Editing a minibinder against a Streptomyces NIPSNAP protein

The target is a NIPSNAP family containing protein from Streptomyces, possibly one domain of it. Its binding site spans helices, strands and nearby loops, mixing charged side chains with nonpolar patches.

Target sequence: MITCVVEYTIDAAKIDAFERFAERWMTLVEEHGGTHHGYFLPAEGASDKALALFSFPSLAAYERYRELFGRHPDFVAADRIRDDSGCVLRYERTFMRPLLPRRD

Starting minibinder, 89 residues: MSERQERLEEARESYLRKVEASGDVEAFNDYLDFLTYLDLLARSGEDAEYVRRLVEEVERDFERLAEKNPRFREEFERYLRRHGRRRSQ

Predicted starting complex, target first:
């Protein structure tokens, strides 16, 4: 299992556009083989930081998903929200190995 | 060349073209994200030797982009520090 942690630096004045972007990406991940754990938006403290966490069962599953970037119309449309609004100033993706609590 | 290798080459070309055509930080950030993905493949996947060679080509692209644009230089240097990458030797 591979977990993506995406750290965003956002333009706080454009939070509504960022929320629309995030809603589209949560759907895209779920439709294309992943499990989305949520976007985490500013509440108190830094007003320009957000996080997204989502997982894929394997590298092969992630590769199939990744190949849609910039090609699949829904992925292109989601990125257009970001690009037209400028709501994301920077993002960084880290691939992490999950260590999760056991649930028997 | 395999279909997987062809798709990776096409992706590289597409990312690079978008950065060069627009000069936008968003396009540059997407290409940095592609480099991170290539690193994942190089450690874990098939064609590791091919993917490591592609990483070197992409790193050279970033060096050229950073030379021409101070904003790209700042973002690339930030990326290298945060991702623990060594500069090309």
């Amino acid at each position: 299992m591979i977990t993506c942690v995406v750290e965003y630096t956002i333009d706080a004045a454009k939070i509504d556009a960022f929320e629309r972007f995030a809603e589209r990406w949560m759907t895209l991940v779920e439709e294309h083989g992943g499990t989305h754990h949520g976007y985490f938006l500013p509440a108190e403290g830094a007003s320009d930081k957000a996080l997204a966490l989502f997982s894929f069962p394997s590298l092969a599953a992630y590769e199939r998903y990744r190949e849609l970037f910039g090609r699949h119309p829904d992925f292109v449309a989601a990125d257009r929200i970001r690009d037209d609004s400028g709501c994301v100033l920077r993002y960084e993706r880290t691939f992490m190995r999950p260590l999760l609590p056991r649930r028997d | 060349m395999s279909e997987r290798q062809e798709r990776l080459e096409e992706a590289r070309e597409s990312y690079l073209r978008k950065v060069e055509a627009s000069g936008d930080v968003e396009a540059f950030n997407d290409y940095l994200d592609f480099l991170t993905y290539l690193d994942l493949l190089a450690r874990s996947g098939e064609d590791a030797e091919y993917v490591r060679r592609l990483v070197e080509e992409v790193e050279r692209d970033f060096e050229r982009l950073a030379e021409k644009n101070p904003r790209f230089r700042e973002e690339f240097e930030r990326y290298l520090r945060r991702h623990g990458r060594r500069r090309s030797q």

The binder's helix 2 lies across the site. Its N29 hydrogen bonds to the backbone of target Y91, D30 pairs with target R82, and D33 pairs with target R66 and R93. Further along, T36, Y37, L40 and L41 cover a patch that includes target L59, Y62 and F95. Helices 1 and 4 add salt bridges on the flanks.

All structures and outcomes here come from computational models evaluated at the interface, and none is measured. Each candidate is built from and compared with the reference, the best design so far, which is initially the starting binder. Edits always refer to binder residues.

The first candidate combines L40I and R82F, and is predicted to bind much more weakly. In the reference, L40 on helix 2 rests against target L59 and F95, while binder R82 on helix 4 forms salt bridges with target E7 and E92. Phenylalanine cannot pair with those acids, a plausible cost, but the candidate has no reliable placement in which to check this. The starting binder remains the reference.

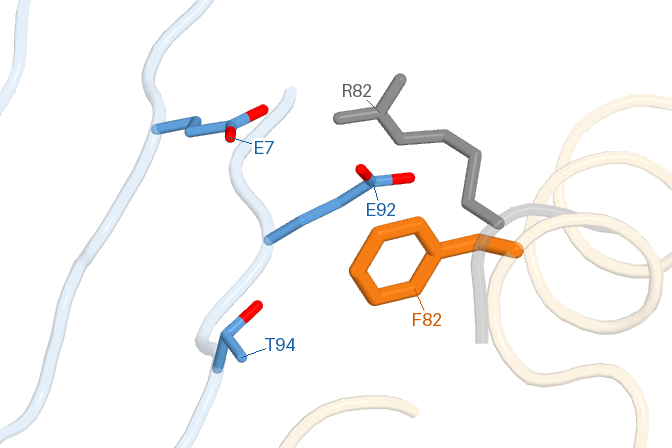
R82F in an overlay beside target E7, E92 and T94, with the old side chain gray, the new one orange and target residues blue. Dashes in these pictures mark polar contacts in a single prediction; a bond that most other predictions lack is treated as absent in the text.

With N29Q, L41I and R78N, computed binding is essentially unchanged. The longer Q29 still lies against target Y91 but hydrogen bonds to the backbone of target L89 instead. I41 keeps leucine's contacts with target L59 and E63. N78 gives up a salt bridge to target E92 but also escapes the like charge of target R90, and these effects may cancel. The edits are not kept.

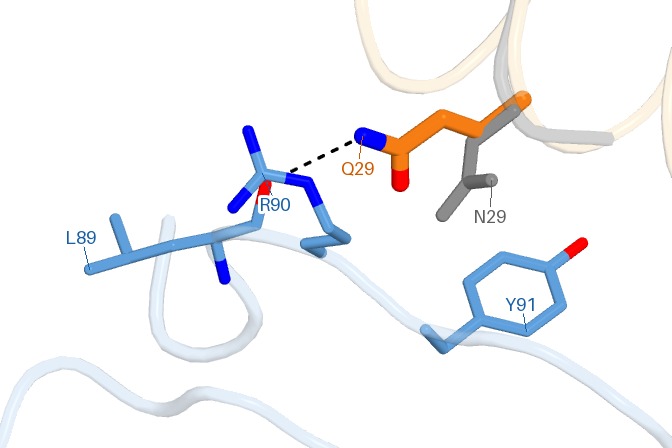
N29Q with target L89, R90 and Y91.

A11L and Y15W, both on helix 1, are predicted to destabilize the complex. L11 brushes target R71, which alanine did not steadily reach, and W15 settles on target F69, which tyrosine only grazed. Binder D33 gains a backbone hydrogen bond to target R66, but N29 loses its bond to the backbone of target Y91. Extra bulk at the edge may disturb the seating of helix 2, and the reference stands.

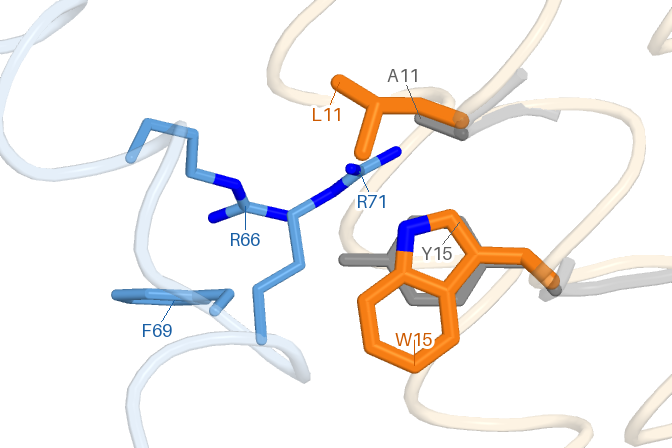
Y15W and A11L with target R66, F69 and R71.

Next come N29S and D33E on helix 2, and computed binding goes down sharply. Serine hardly reaches target Y91 and loses asparagine's backbone hydrogen bond. E33 retains the salt bridges to target R66 and R93, though its extra length may alter the fit. Smaller contacts come and go elsewhere. The lost hydrogen bond is a likely contributor, but the edits cannot be separated, and both are dropped.

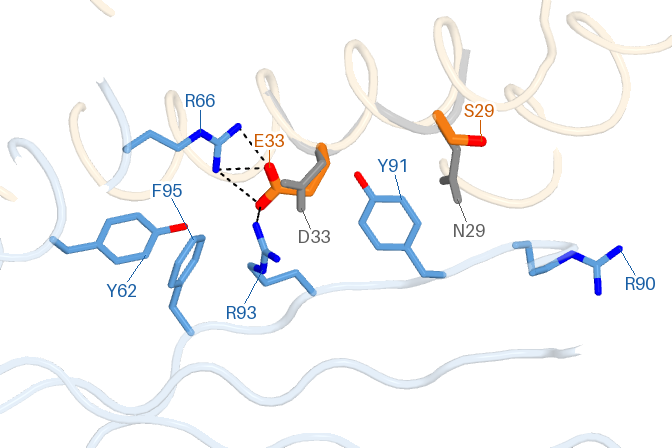
D33E and N29S with target Y62, R66, Y91 and R93.

For N29L, D30Q and D33E, the predicted effect is strongly negative, and the binder's position becomes uncertain. Leucine has no polar group to replace N29's hydrogen bond, and glutamine lacks the charge D30 offers target R82. Changing neighboring polar contacts together may leave helix 2 too little to hold it in register. The reference is unchanged.

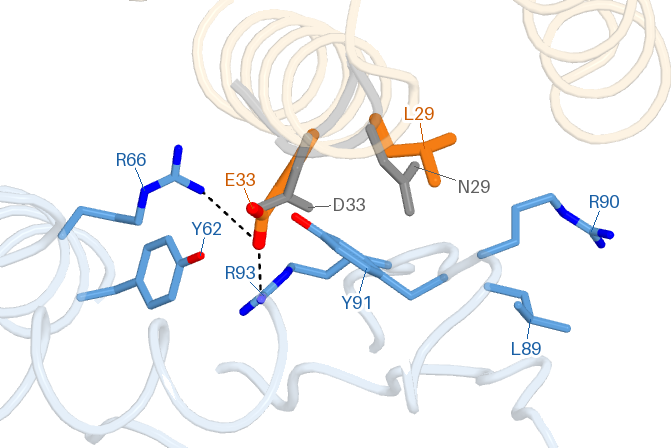
D33E and N29L with target R66, Y91 and R93.

The candidate carrying L8F and Y31F is predicted to bind more tightly. F8 on helix 1 just reaches target E63, where leucine made no steady contact, and position 31 on helix 2 stays off the target with either residue. Binder L41 even loses its contact with target E63, and R78 its salt bridge to target E92. The contacts do not explain the gain, which might come from packing within the binder. This candidate becomes the reference.

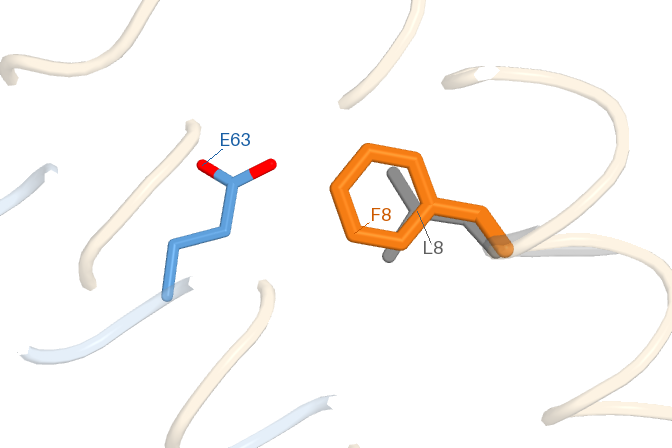
L8F with target E63.

F8R, K18Q and L41N together are predicted to destabilize the complex severely, leaving no dependable binding arrangement. F8 only skimmed target E63, and K18 had no steady partner. L41, however, covered target L59, and a polar asparagine is a poor match for that leucine. This is one possible cause among the edits, all of which are discarded.

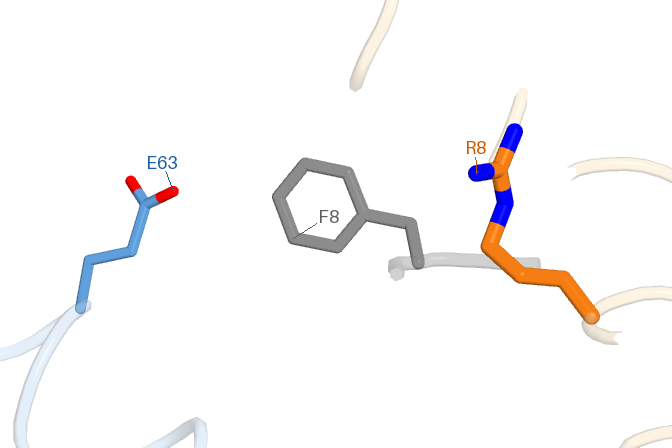
F8R in an overlay beside target E63.

With K18R, N29S and Y37F, computed binding falls steeply and the model cannot place the binder with confidence. K18R conserves a charge away from the interface. N29S again shortens the side chain that reached the backbone of target Y91, and Y37F removes the hydroxyl from a ring lying against target Y62 and R66. Either helix 2 edit could be responsible, and the reference holds.

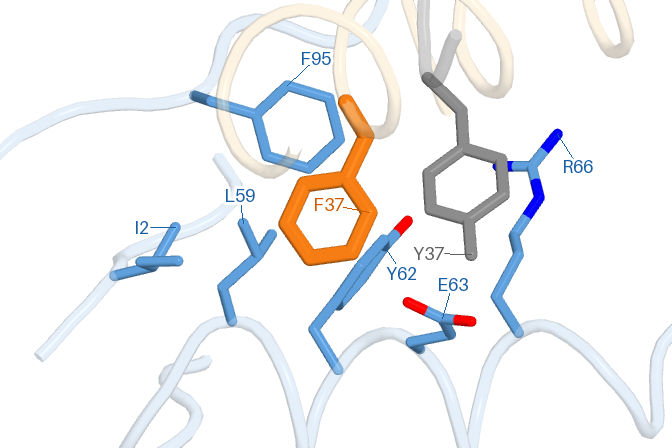
Y37F in an overlay with target L59, Y62, E63, R66 and F95.

A candidate with Y15L, N29D and Y37F is predicted to bind far more weakly. The binder shifts, and none of the edited residues keeps a steady contact with the target. Aspartate resembles asparagine in shape but lacks its amide hydrogen bond donor, which may matter opposite the backbone of target Y91. Y37F also recurs, again without being tested alone. Nothing is carried forward.

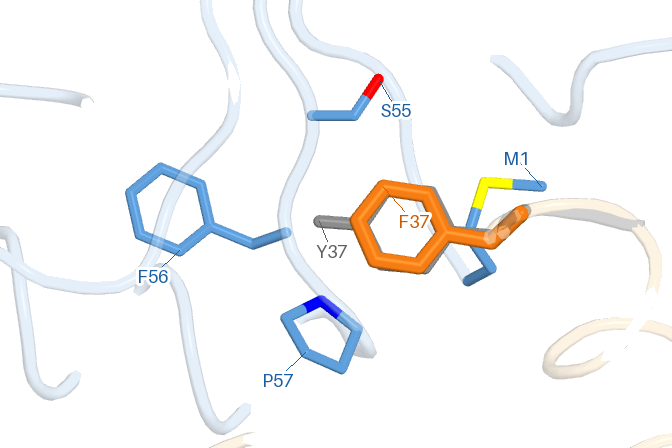
Y37F in an overlay with target M1, S55, F56 and P57.

The pair R7F and F34M has a large negative predicted effect. R7 on helix 1 formed a salt bridge with target E67, which phenylalanine cannot replace. F34 on helix 2 only grazed target R66, although its ring may help support the binder's fold. The new placement is too uncertain to distinguish these explanations, so the reference stays without a clear culprit.

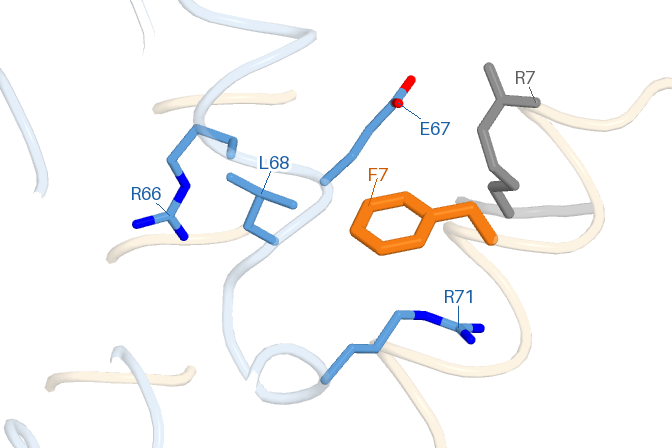
R7F with target R66, E67, L68 and R71.

When R4P, N29W and Y37H are combined, computed binding drops a long way, and no trustworthy arrangement emerges. Proline removes the charge that paired with target E63 and can disrupt a helix. Tryptophan puts a bulky ring where a small amide met the target backbone, and histidine offers less surface to target Y62 and R66 than tyrosine. Any of these could hurt, and none is kept.

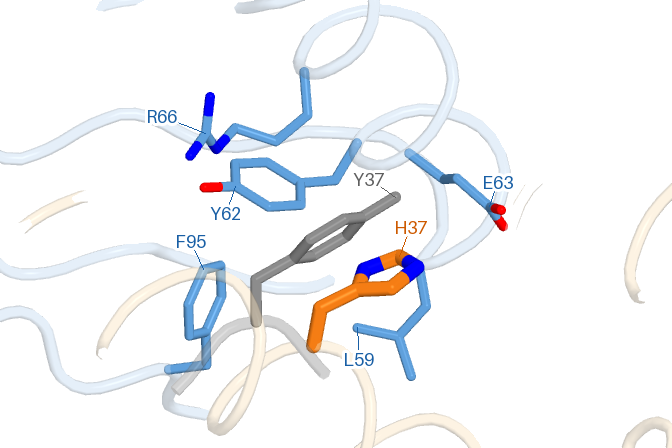
Y37H with target L59, Y62, E63, R66 and F95.

D30E, S44D and E75D are predicted to destabilize the complex greatly. E30 still pairs with target R82, but loses aspartate's hydrogen bond to target Y91 and approaches the like charge of target D83. D44, in a loop, grazes target L59 as serine did. D75 keeps the salt bridge to target R90, but binder R71 now nears that arginine and binder R78 stops resting on it. Preserving charge is apparently not enough when side-chain length changes, and the reference remains.

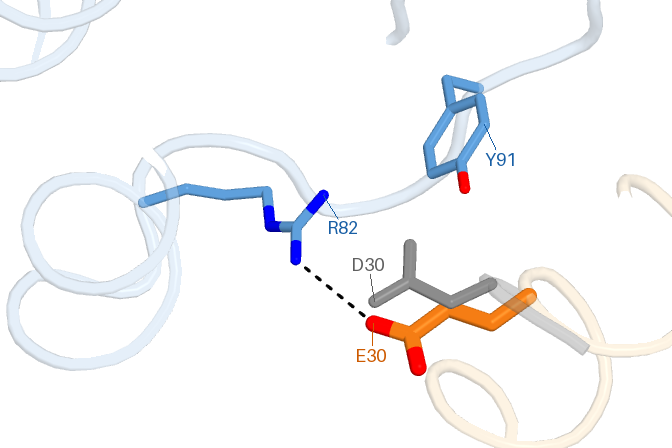
D30E with target R82 and Y91.

The candidate with K18R and D30S is predicted to bind much more weakly, and where it sits is in doubt. Position 18 had no steady target contact, whereas D30 engaged both target R82 and Y91. Serine is shorter and uncharged, making D30S the likelier cause, though K18R is not cleared. Both are set aside.

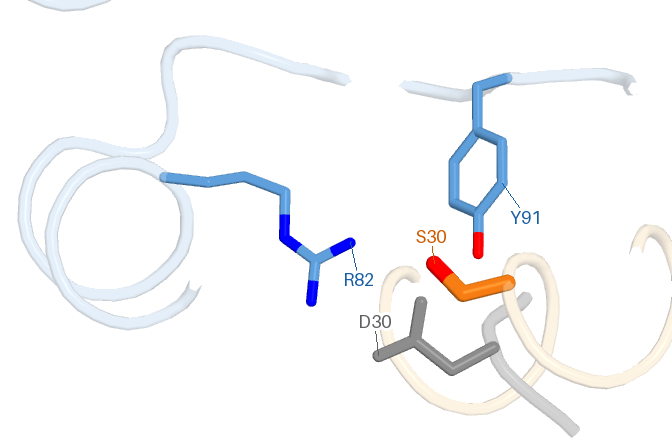
D30S in an overlay with target R82 and Y91.

Under Y15H, K18R and D33S, computed binding goes down heavily. The binder adopts a different orientation, with H15 against target G70 and V76, R18 brushing target D83, and S33 hydrogen bonded to target R71. The salt bridges from D33 to target R66 and R93 are gone, and losing them may free the binder to move. The new contacts do not compensate, so the reference is retained.

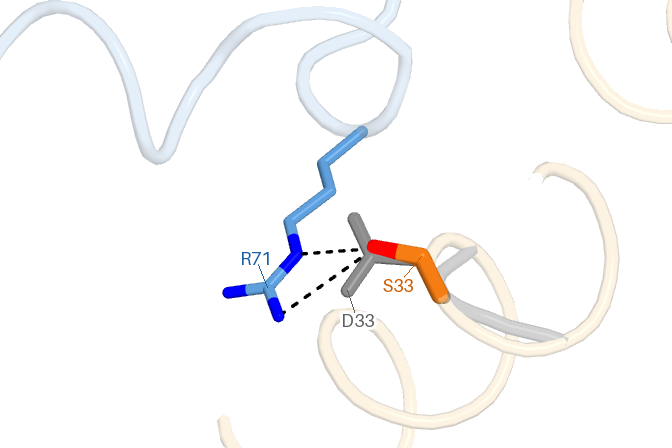
D33S in an overlay with target R71.

For D33Q with R82N, the predicted effect is negative and large. The binder slips, leaving Q33 only faintly in touch with target R66 and R93, and N82 without the salt bridge that arginine made to target E92. Each edit replaces a charge with a neutral amide, suggesting that charge pairing helps position the binder. Neither edit is adopted.

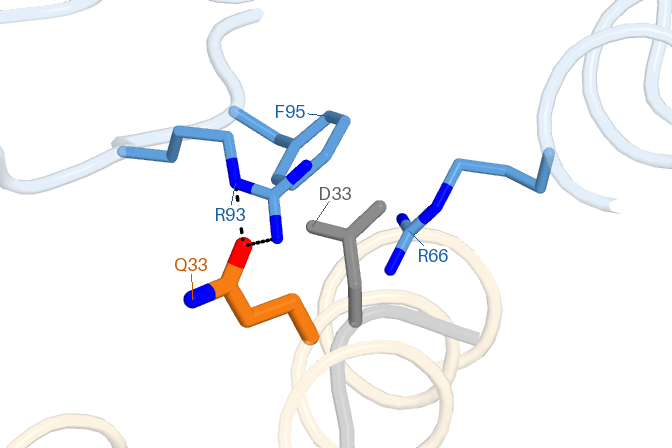
D33Q in an overlay with target R66, R93 and F95.

E26M, F34Y and F72L are predicted to stabilize the complex. On helix 2, E26 scarcely reached target V88, whereas M26 nestles against target R82, V88, L89 and Y91. A flexible, nonpolar methionine suits this largely hydrophobic surface better than a carboxylate. Y34 grazes target R66 as before, and position 72 on helix 4 stays off the target. M26 is the most plausible source of the gain, though it is not isolated. All three edits pass into the new reference.

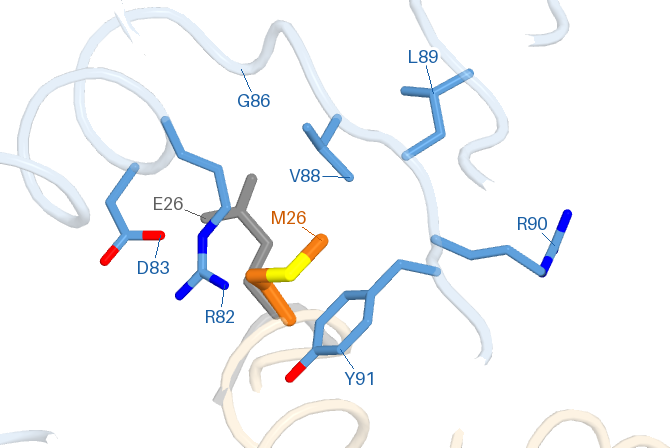
E26M with target R82, V88, L89 and Y91.

With R4S and Y15K on helix 1, the binder is predicted to bind more weakly. S4 loses the salt bridge to target E63, and K15 loses tyrosine's light contact with target R66 and F69. Binder D33 gains a backbone hydrogen bond to target R66 and L41 regains contact with target E63, evidently without making up the difference. The flanking helix seems to contribute, and the reference is kept.

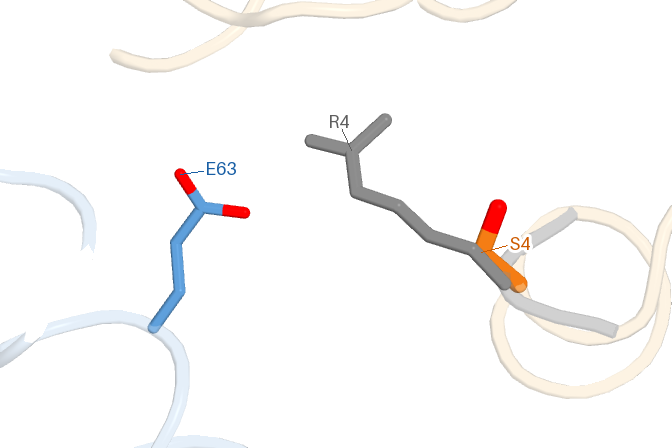
R4S with target E63.

D33N and R78K send computed binding down. N33 keeps aspartate's place against target Y91 and R93, but its salt bridges to target R66 and R93 become hydrogen bonds from a neutral amide. K78 remains near the like charge of target R90 without arginine's packing. Since losing R78 was tolerated in an earlier combination, the missing charge at 33 is the likelier explanation. These edits are dropped.

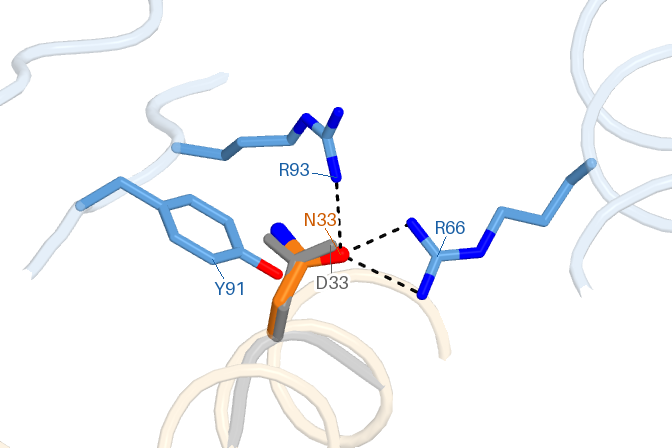
D33N with target R66, Y91 and R93.

F8Q and L40V leave predicted binding about where it was. Q8 skims target E63 just as phenylalanine did, suggesting that a ring is not essential there. The smaller V40 loses target I2 but still covers target L59 and F95, while binder Y37 gains contact with target E63. This patch seems to accept a smaller nonpolar residue, but the reference is not displaced.

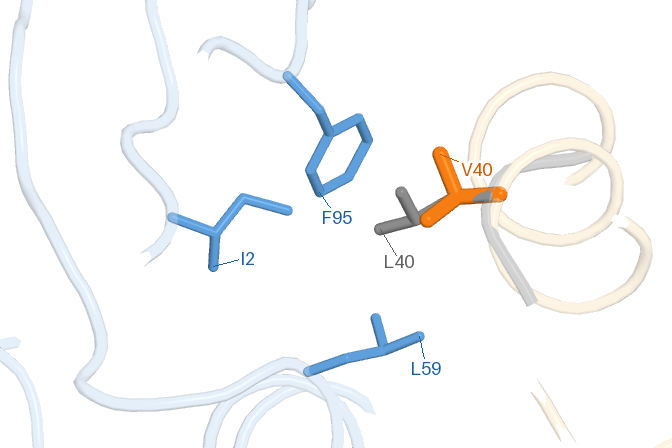
L40V with target I2, L59 and F95.

The best design overall carries L8F, E26M, Y31F, F34Y and F72L. It is predicted to bind much more tightly than the starting binder, and its interface is modelled with confidence.

Final sequence: MSERQERFEEARESYLRKVEASGDVMAFNDFLDYLTYLDLLARSGEDAEYVRRLVEEVERDFERLAEKNPRLREEFERYLRRHGRRRSQ

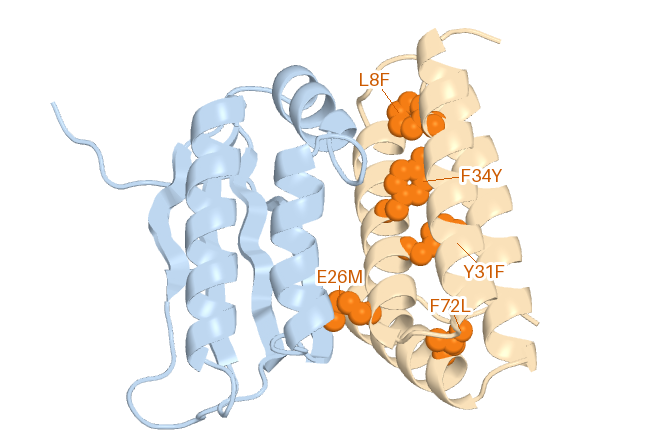
The whole final complex, with the target pale blue, the binder pale orange and side chains that differ from the start as orange spheres.

For this target, the predictions favor a binder whose helix 2 has a closely fitted polar center. They favor aspartate at 33 between target R66 and R93, aspartate at 30 facing target R82 and Y91, and an amide at 29, asparagine or possibly glutamine, that reaches the target backbone. Nonpolar contacts flank this center: methionine at 26 against target V88, L89 and Y91, and T36, Y37, L40 and L41 over target L59, Y62 and F95. Valine at 40 and isoleucine at 41 each appear tolerable in the combinations tried.

On the outer helices, the predictions favor keeping binder R4 and R7 opposite target E63 and E67, binder R82 near target E7 and E92, and binder E75 opposite target R90. Positions 8 and 78 look more forgiving. The changes to avoid are neutralizing or lengthening the central aspartates, removing the amide at 29, replacing Y37, putting a polar residue against target L59 at position 41, and trading flanking salt bridges for hydrophobic bulk. Because every candidate combines edits, these preferences are inferences from predicted patterns.